# Exploring a minibinder's interface with a bacterial four-helix bundle

The starting design is a 68-residue minibinder whose two helices, joined by an acidic loop, lie against a bacterial four-helix bundle protein. All structures and outcomes here are computed, not measured.

Target sequence: MSFRFQNFPVYSDIRLFIKGIFIITNKLPNQYQYDLGSQIKRAAISILLNLAEGCGKNSDKDFNRFIMISIGSIYETIACLDIALDNNLISKEVYQKFYDKAESIKKQLGGLSKKLKS

Starting design: MDKKDPSFTKDFLKAFENEVKIKIAEILARARDDDDGDDDDDDDEEDVIAKIKNVLNAFKFFKSFFAS

Here is the predicted structure of the unmutated complex.
Amino acid sequence: MSFRFQNFPVYSDIRLFIKGIFIITNKLPNQYQYDLGSQIKRAAISILLNLAEGCGKNSDKDFNRFIMISIGSIYETIACLDIALDNNLISKEVYQKFYDKAESIKKQLGGLSKKLKS
Amino acid sequence: MDKKDPSFTKDFLKAFENEVKIKIAEILARARDDDDGDDDDDDDEEDVIAKIKNVLNAFKFFKSFFAS
Repeated sequence: MSFRFQNFPVYSDIRLFIKGIFIITNKLPNQYQYDLGSQIKRAAISILLNLAEGCGKNSDKDFNRFIMISIGSIYETIACLDIALDNNLISKEVYQKFYDKAESIKKQLGGLSKKLKS
Repeated sequence: MDKKDPSFTKDFLKAFENEVKIKIAEILARARDDDDGDDDDDDDEEDVIAKIKNVLNAFKFFKSFFAS
């Protein structure tokens, strides 16, 4: 019944990150909502859904594979934020805030991956 | 700190739900393909059900988190 992934600090950070992405995509001009906005939201949601799928296995090897897929989704989210910054759709301050949080989540997932290999 | 914007919240939760449906379809497609390398016991019915259950629970718990 308990969702082992829920006990990791990174779970809370990921949910807060997704909520933050939701908020900033709401502020995008309408012409960007269906292209860039949708891509950012999809990438951010995938971080969580890949981890959730990985927790459905008893194998640490398979869970680790999904952790790495989730890290890929973090990189995709950052790439979309780069585009938003380059087009002056978000400020450098907002970009840096999300970049720093994404790096923290990525480091936490990397640490979890190492723990599973040991 | 309550963020209740009914149309925006509805749109986001619908987008999230759509991603959940896509993920479930992917899980089912991989199970049907039987192309998982060296260990086939990872594709049994129990394993597929667990993956889908966890994905659905992640959405369920996120909805509760988001609404609070």

On the binder's first helix, Phe8, Phe12, Phe16 and Val20 cover a hydrophobic surface that includes the target's Ile18, Phe22, Ile45 and Leu49. Binder Glu19 forms a salt bridge with target Arg42, while binder Lys23 and Arg30 pair with target Glu53. The second helix runs from the target's Lys57 to its Arg15 and Lys19, where binder Phe62, Phe65 and Phe66 gather.

Each variant is made from the best design so far and compared with it. Its mutations are carried forward only if it comes out ahead.

## 1. Phe62 to Leu, Phe66 to Arg

Predicted affinity falls sharply with Phe62 to Leu and Phe66 to Arg. Near the end of the second helix, Leu62 still reaches target Arg15 but loses Ile18. Arg66 gives up the packing against target Lys19, whose positive charge may repel it. Either loss could be responsible.

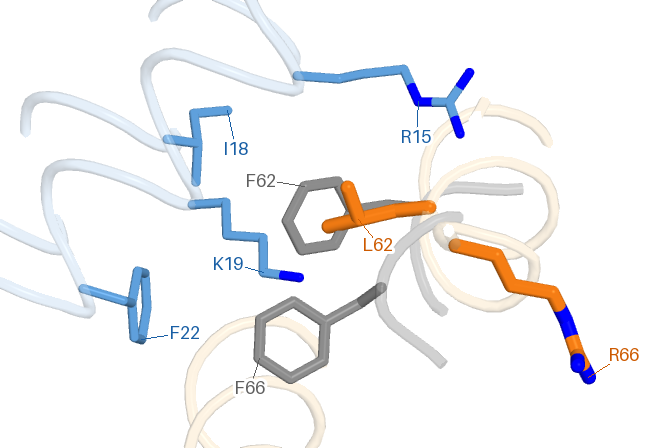
Phe62 to Leu and Phe66 to Arg, with old side chains in gray, new ones in orange, and target Arg15, Ile18, Lys19 and Phe22 in blue. Only one of the repeated predictions is pictured each time, with dashes for its possible hydrogen bonds; the text follows the consensus of the predictions, so the two can differ.

## 2. Ala50 to Leu, Asn54 to Asp

The calculation strongly disfavors Ala50 to Leu with Asn54 to Asp. On the second helix, Leu50 rests on target Lys57 instead of Gly56, and position 54 moves its hydrogen bond from the backbone of target Cys55 to that of Gly56. Extra bulk or charge may fit poorly so close to the target's backbone.

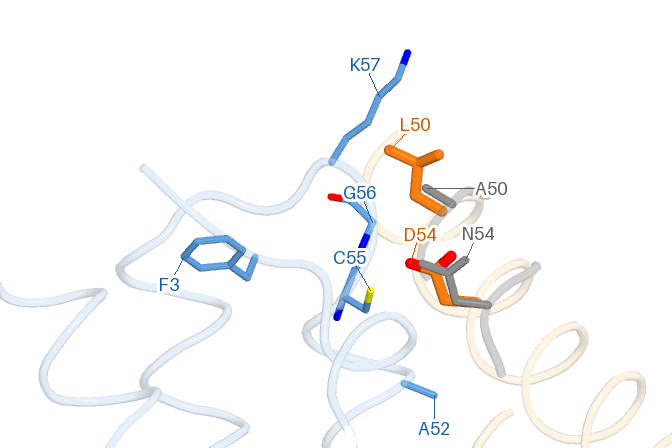
Ala50 to Leu and Asn54 to Asp beside target Cys55, Gly56 and Lys57.

## 3. Phe16 to Leu, Phe66 to Glu

With Phe16 to Leu and Phe66 to Glu, the variant is expected to be a weaker binder. The ring at 16 spans target Ile45, Leu48 and Leu49, whereas leucine only grazes Ile45. Glu66 trades packing for a salt bridge with target Lys19, which apparently cannot make up for the lost hydrophobic coverage.

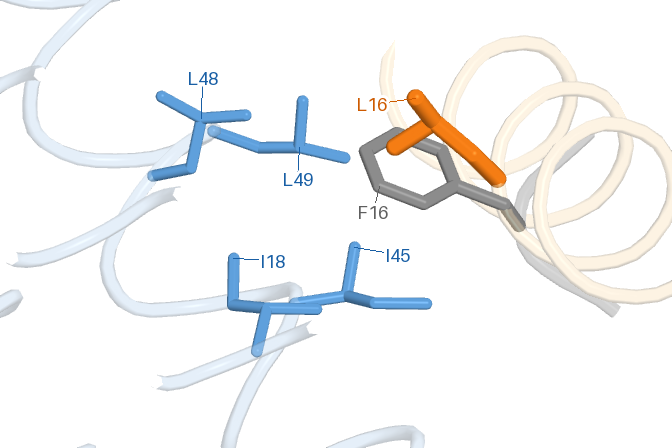
Phe16 to Leu among target Ile18, Ile45, Leu48 and Leu49.

## 4. Phe12 to Leu, Glu19 to Tyr

Combining Phe12 to Leu with Glu19 to Tyr gives a variant far inferior by the score. It cannot be placed reliably on the target, so its contacts are unknown. The first helix loses both the ring that covers target Ile18 and Phe22 and the charge that pairs with target Arg42, a plausible double cost.

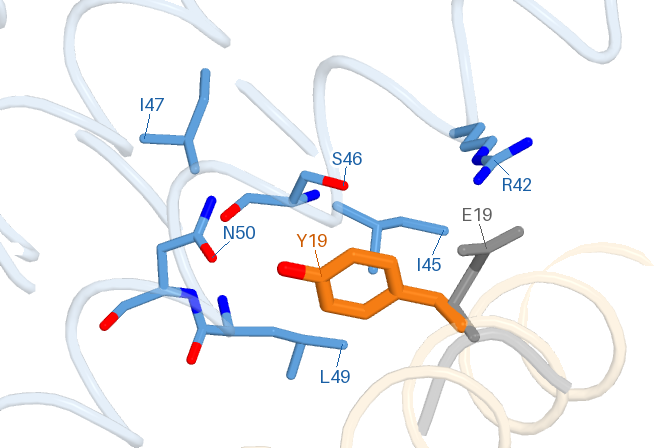
Glu19 to Tyr near target Arg42 and Ile45, with the variant laid onto the earlier design's pose.

## 5. Phe12 to Val, Phe62 to His

Phe12 to Val and Phe62 to His together lower predicted affinity. Val12 retains target Phe22 and His62 retains target Arg15, but both let go of target Ile18. Replacing two nonpolar rings with a short side chain and a polar one probably leaves that isoleucine poorly covered.

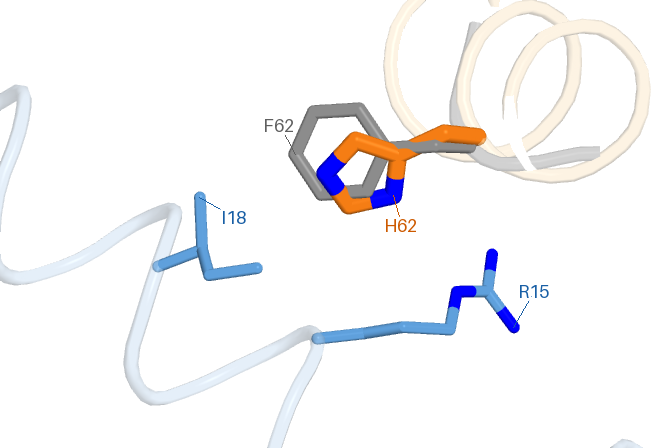
Phe62 to His beside target Arg15 and Ile18.

## 6. Phe12 to Tyr, Asp47 to Thr

The variant carrying Phe12 to Tyr and Asp47 to Thr is disfavored by the calculation. Tyr12 keeps target Phe22 but loses Ile18, suggesting that even an added hydroxyl suits this greasy patch poorly. Thr47 replaces a salt bridge to target Lys57 with a hydrogen bond to its backbone, so the cost cannot be assigned to tyrosine alone.

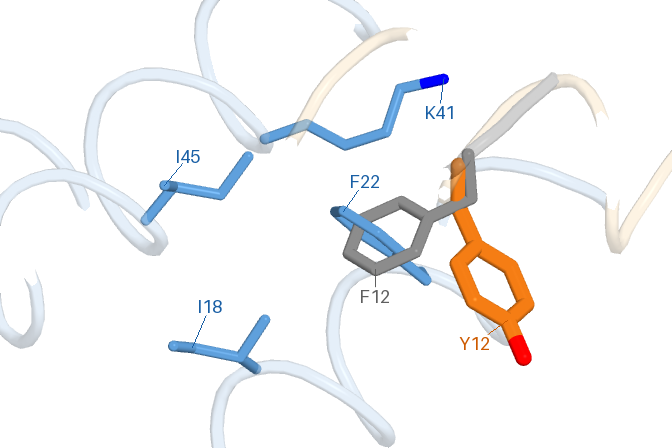
Phe12 to Tyr with target Ile18, Phe22, Lys41 and Ile45.

## 7. Lys3 to Tyr, Phe12 to Arg

A much weaker binder is expected from Lys3 to Tyr with Phe12 to Arg. Tyr3 removes a positive charge near target Lys19 but finds no lasting contact. Arg12 loses target Ile18 and only brushes Phe22, and the binder shifts, with its Phe8 also leaving Phe22. A charge on this hydrophobic patch is the likely problem.

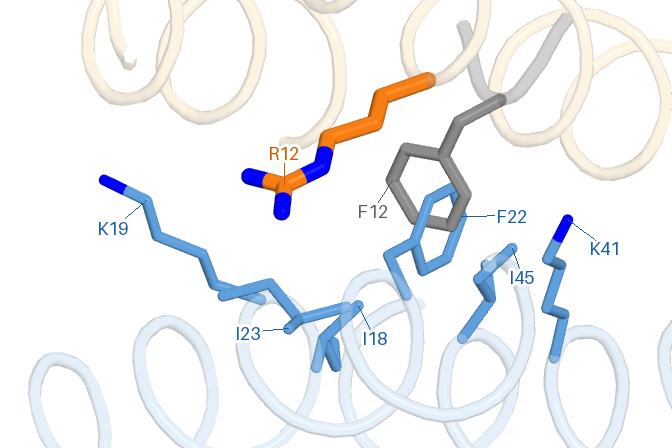
Phe12 to Arg near target Ile18, Lys19, Phe22 and Lys41.

## 8. Lys23 to Ile, Phe65 to Asn

Predicted affinity drops steeply after Lys23 to Ile and Phe65 to Asn. No dependable binding arrangement emerges, leaving only the old contacts as clues. Isoleucine cannot reproduce the lysine's hydrogen bond to target Asn50 or its salt bridge to Glu53, and asparagine offers little nonpolar surface to target Arg15, Leu16 and Lys19.

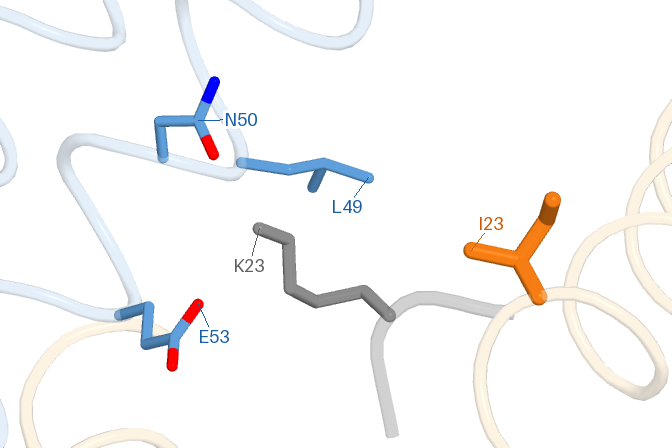
Lys23 to Ile, superimposed on the earlier design's pose, with target Leu49, Asn50 and Glu53.

## 9. Asn57 to Gln, Phe61 to Asp

Asn57 to Gln with Phe61 to Asp is superior by the score and becomes the best design so far. On the second helix, the longer Gln57 reaches target Phe3 and Phe5, where asparagine has no stable contact. Asp61 exchanges packing on target Gln6 for a hydrogen bond to Tyr11, and may suit these polar groups better than a hydrophobic ring does. Both mutations are carried forward, their separate contributions unknown.

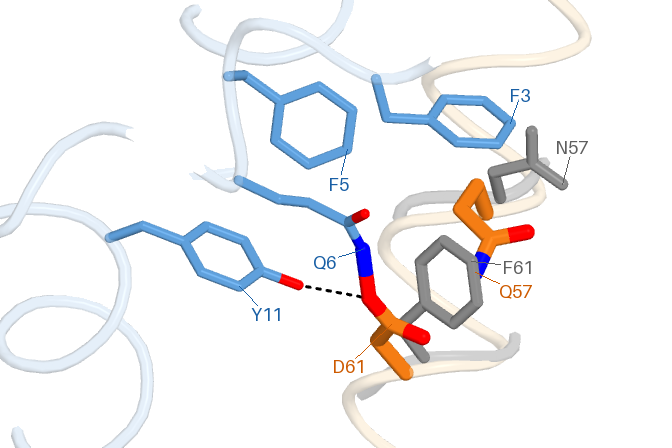
Asn57 to Gln and Phe61 to Asp with target Phe3, Phe5, Gln6 and Tyr11.

## 10. Ile27 to Val, Asp61 to Ile

Ile27 to Val with Asp61 to Ile is heavily disfavored by the calculation. Val27 preserves the contact with target Glu53, while Ile61 loses the hydrogen bond to target Tyr11 and leans on Gln6. This points tentatively to position 61, where a branched hydrophobic residue may be a poor match for polar neighbors.

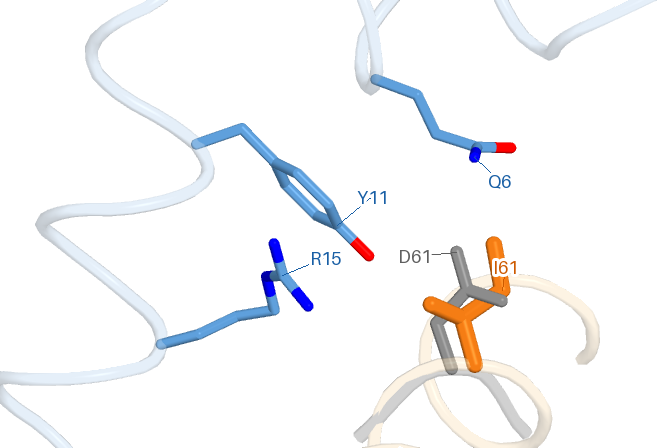
Asp61 to Ile near target Gln6, Tyr11 and Arg15.

## 11. Phe16 to Tyr, Lys23 to Arg

With Phe16 to Tyr and Lys23 to Arg, predicted affinity falls. Arg23 reproduces the lysine's interactions with target Leu49, Asn50 and Glu53. Tyr16 keeps target Ile45 but loses Leu48 and Leu49, making its hydroxyl the likelier cause, much as at position 12.

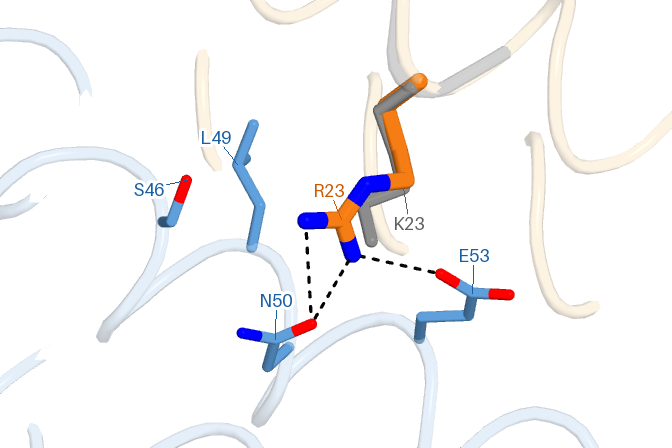
Lys23 to Arg beside target Ser46, Leu49, Asn50 and Glu53.

## 12. Phe8 to Leu, Gln57 to Arg

Phe8 to Leu with Gln57 to Arg leaves predicted affinity about the same, so neither is kept. Leu8 covers target Phe22 and Asn26 as the ring does, suggesting that aromaticity is optional here. Arg57 leaves target Phe3 and Phe5 and only skims Gln6, with no evident net penalty.

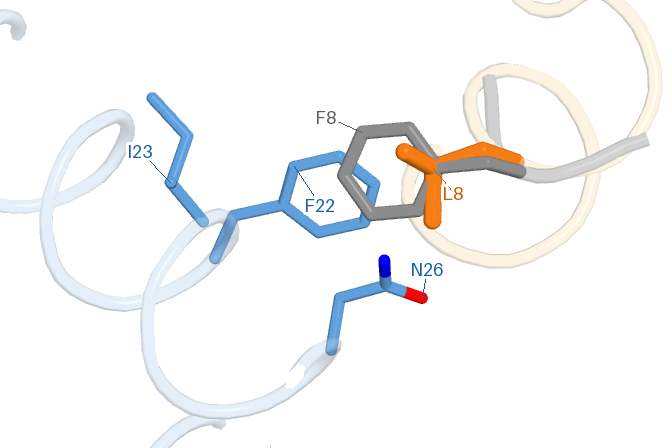
Phe8 to Leu against target Phe22, Ile23 and Asn26.

## 13. Asp40 to Glu, Gln57 to Met

The variant with Asp40 to Glu and Gln57 to Met is comparable by the score and is set aside. Met57 lies against target Phe3 and Phe5 just as glutamine does. In the loop, Glu40 loses a backbone hydrogen bond to target Lys57, which seems to matter little.

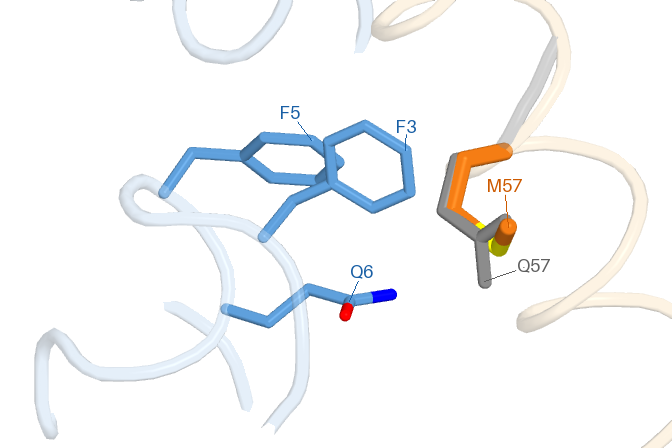
Gln57 to Met with target Phe3, Phe5 and Gln6.

## 14. Asp40 to Gln, Lys51 to Asn

Asp40 to Gln with Lys51 to Asn is inferior by the score. Gln40 disengages from target Lys57, and binder Asp42 and Asp47 also lose contacts there. Asn51 still meets target Glu53 and Gly56 but lacks the lysine's salt bridge to target Asp62. The losses may add up, though the contacts single out no cause.

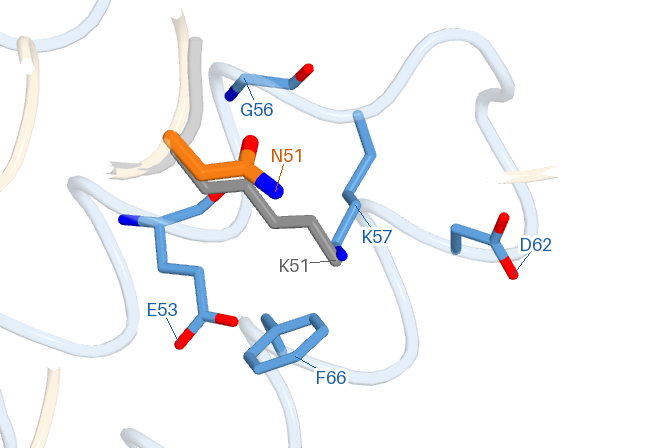
Lys51 to Asn near target Glu53, Gly56, Lys57 and Asp62.

## 15. Ala15 to Phe, Phe66 to Met

Predicted affinity rises with Ala15 to Phe and Phe66 to Met, and both are carried forward in the new best design so far. On the first helix, alanine hardly reaches target Ile45, whereas Phe15 lies across target Ser38, Lys41 and Ile45. Met66 maintains the packing on target Lys19. The newly covered surface probably explains the gain, although neither mutation is tested alone.

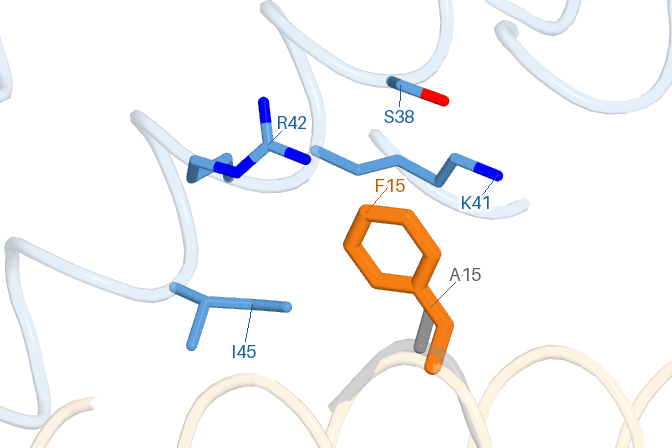
Ala15 to Phe beside target Ser38, Lys41, Arg42 and Ile45.

## 16. Lys53 to Arg, Phe65 to Met

The calculation is essentially indifferent to Lys53 to Arg with Phe65 to Met, and neither is adopted. Arg53 turns a glancing contact with target Phe3 into fuller packing. Met65 keeps the ring's contacts with target Arg15, Leu16 and Lys19, so a flexible nonpolar chain appears sufficient.

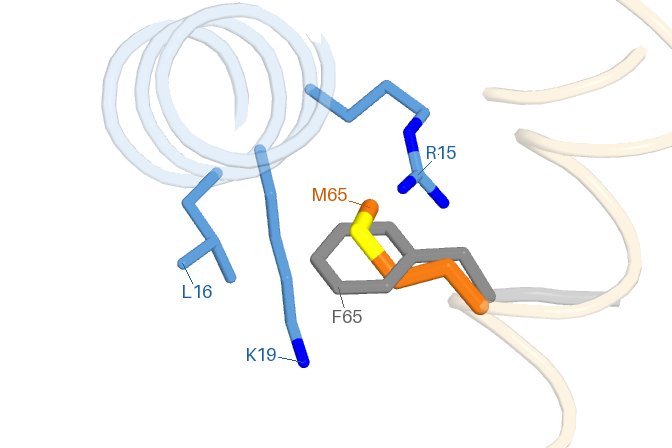
Phe65 to Met against target Arg15, Leu16 and Lys19.

## 17. Asp42 to Ser, Asp61 to Gly

With Asp42 to Ser and Asp61 to Gly, the variant is expected to bind about equally well and is not retained. Ser42 loses only a marginal loop contact with target Lys57, but Gly61 gives up hydrogen bonds to target Gln6 and Tyr11. Avoiding hydrophobic bulk at 61 may therefore matter more than making those bonds.

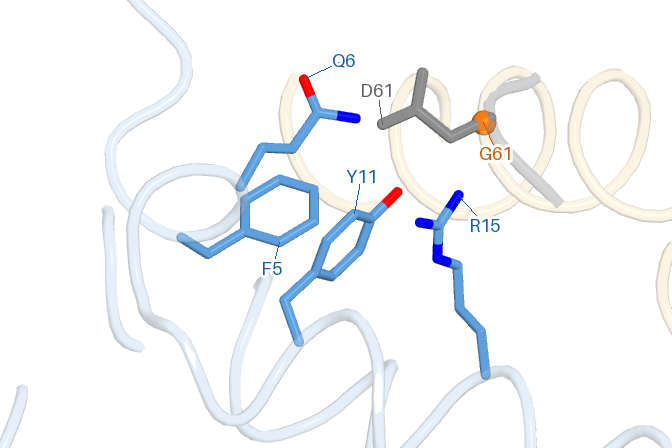
Asp61 to Gly near target Phe5, Gln6, Tyr11 and Arg15.

## 18. Asp42 to Asn, Lys51 to Pro

Predicted affinity holds roughly steady with Asp42 to Asn and Lys51 to Pro, so the best design so far stands. Asn42 loses the faint contact with target Lys57. Pro51 keeps target Glu53, meets Gly56 instead of Lys57, and removes a positive charge near the latter. That relief may offset proline's usual cost in a helix.

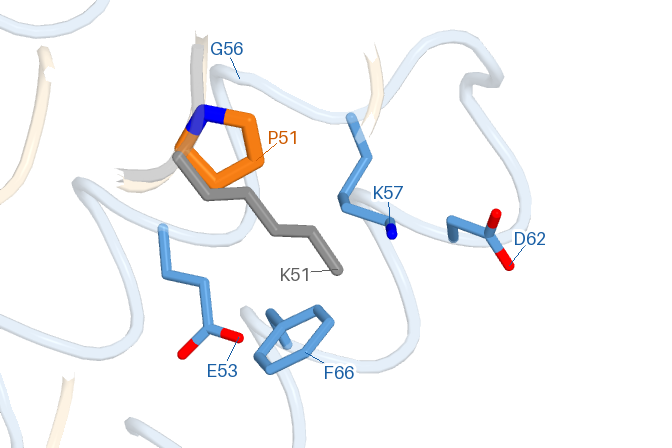
Lys51 to Pro with target Glu53, Gly56, Lys57 and Asp62.

## The overall best design

Variant 15 is the overall best and is far superior to the starting design by the score. It carries Ala15 to Phe, Asn57 to Gln, Phe61 to Asp and Phe66 to Met, and its interface is predicted with confidence.

Final design: MDKKDPSFTKDFLKFFENEVKIKIAEILARARDDDDGDDDDDDDEEDVIAKIKNVLQAFKDFKSFMAS

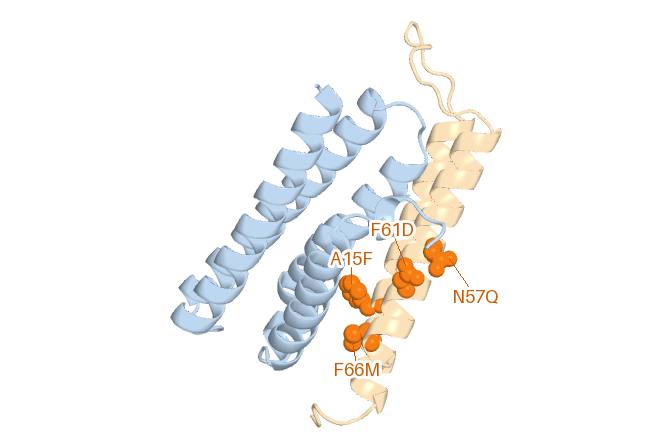
The final complex, with the target in pale blue, the binder in pale orange and side chains that differ from the start as orange spheres.

## What this target wants from a binder

Because the mutations come in pairs, preferences at single positions are inferences. The predictions chiefly favor broad nonpolar coverage: phenylalanines at binder positions 12 and 62 around target Ile18, and at 15 and 16 around target Ile45. Every variant with a smaller or more polar residue at 12, 16 or 62 fares worse, including those with tyrosine. Toward the binder's ends, leucine at 8 and methionine at 65 and 66 appear adequate.

Around this core, the favored designs keep complementary charges, with binder Glu19 facing target Arg42 and binder Lys23 and Arg30 facing target Glu53. They also keep small Ala50 and neutral Asn54 against the target's backbone. Binder position 61 does well with aspartate or glycine, position 57 accepts several long side chains, and individual loop contacts seem dispensable. The predictions argue against hydrophobic bulk at 61, against combining bulk at 50 with charge at 54, and most consistently against shrinking the central aromatic residues or making them polar.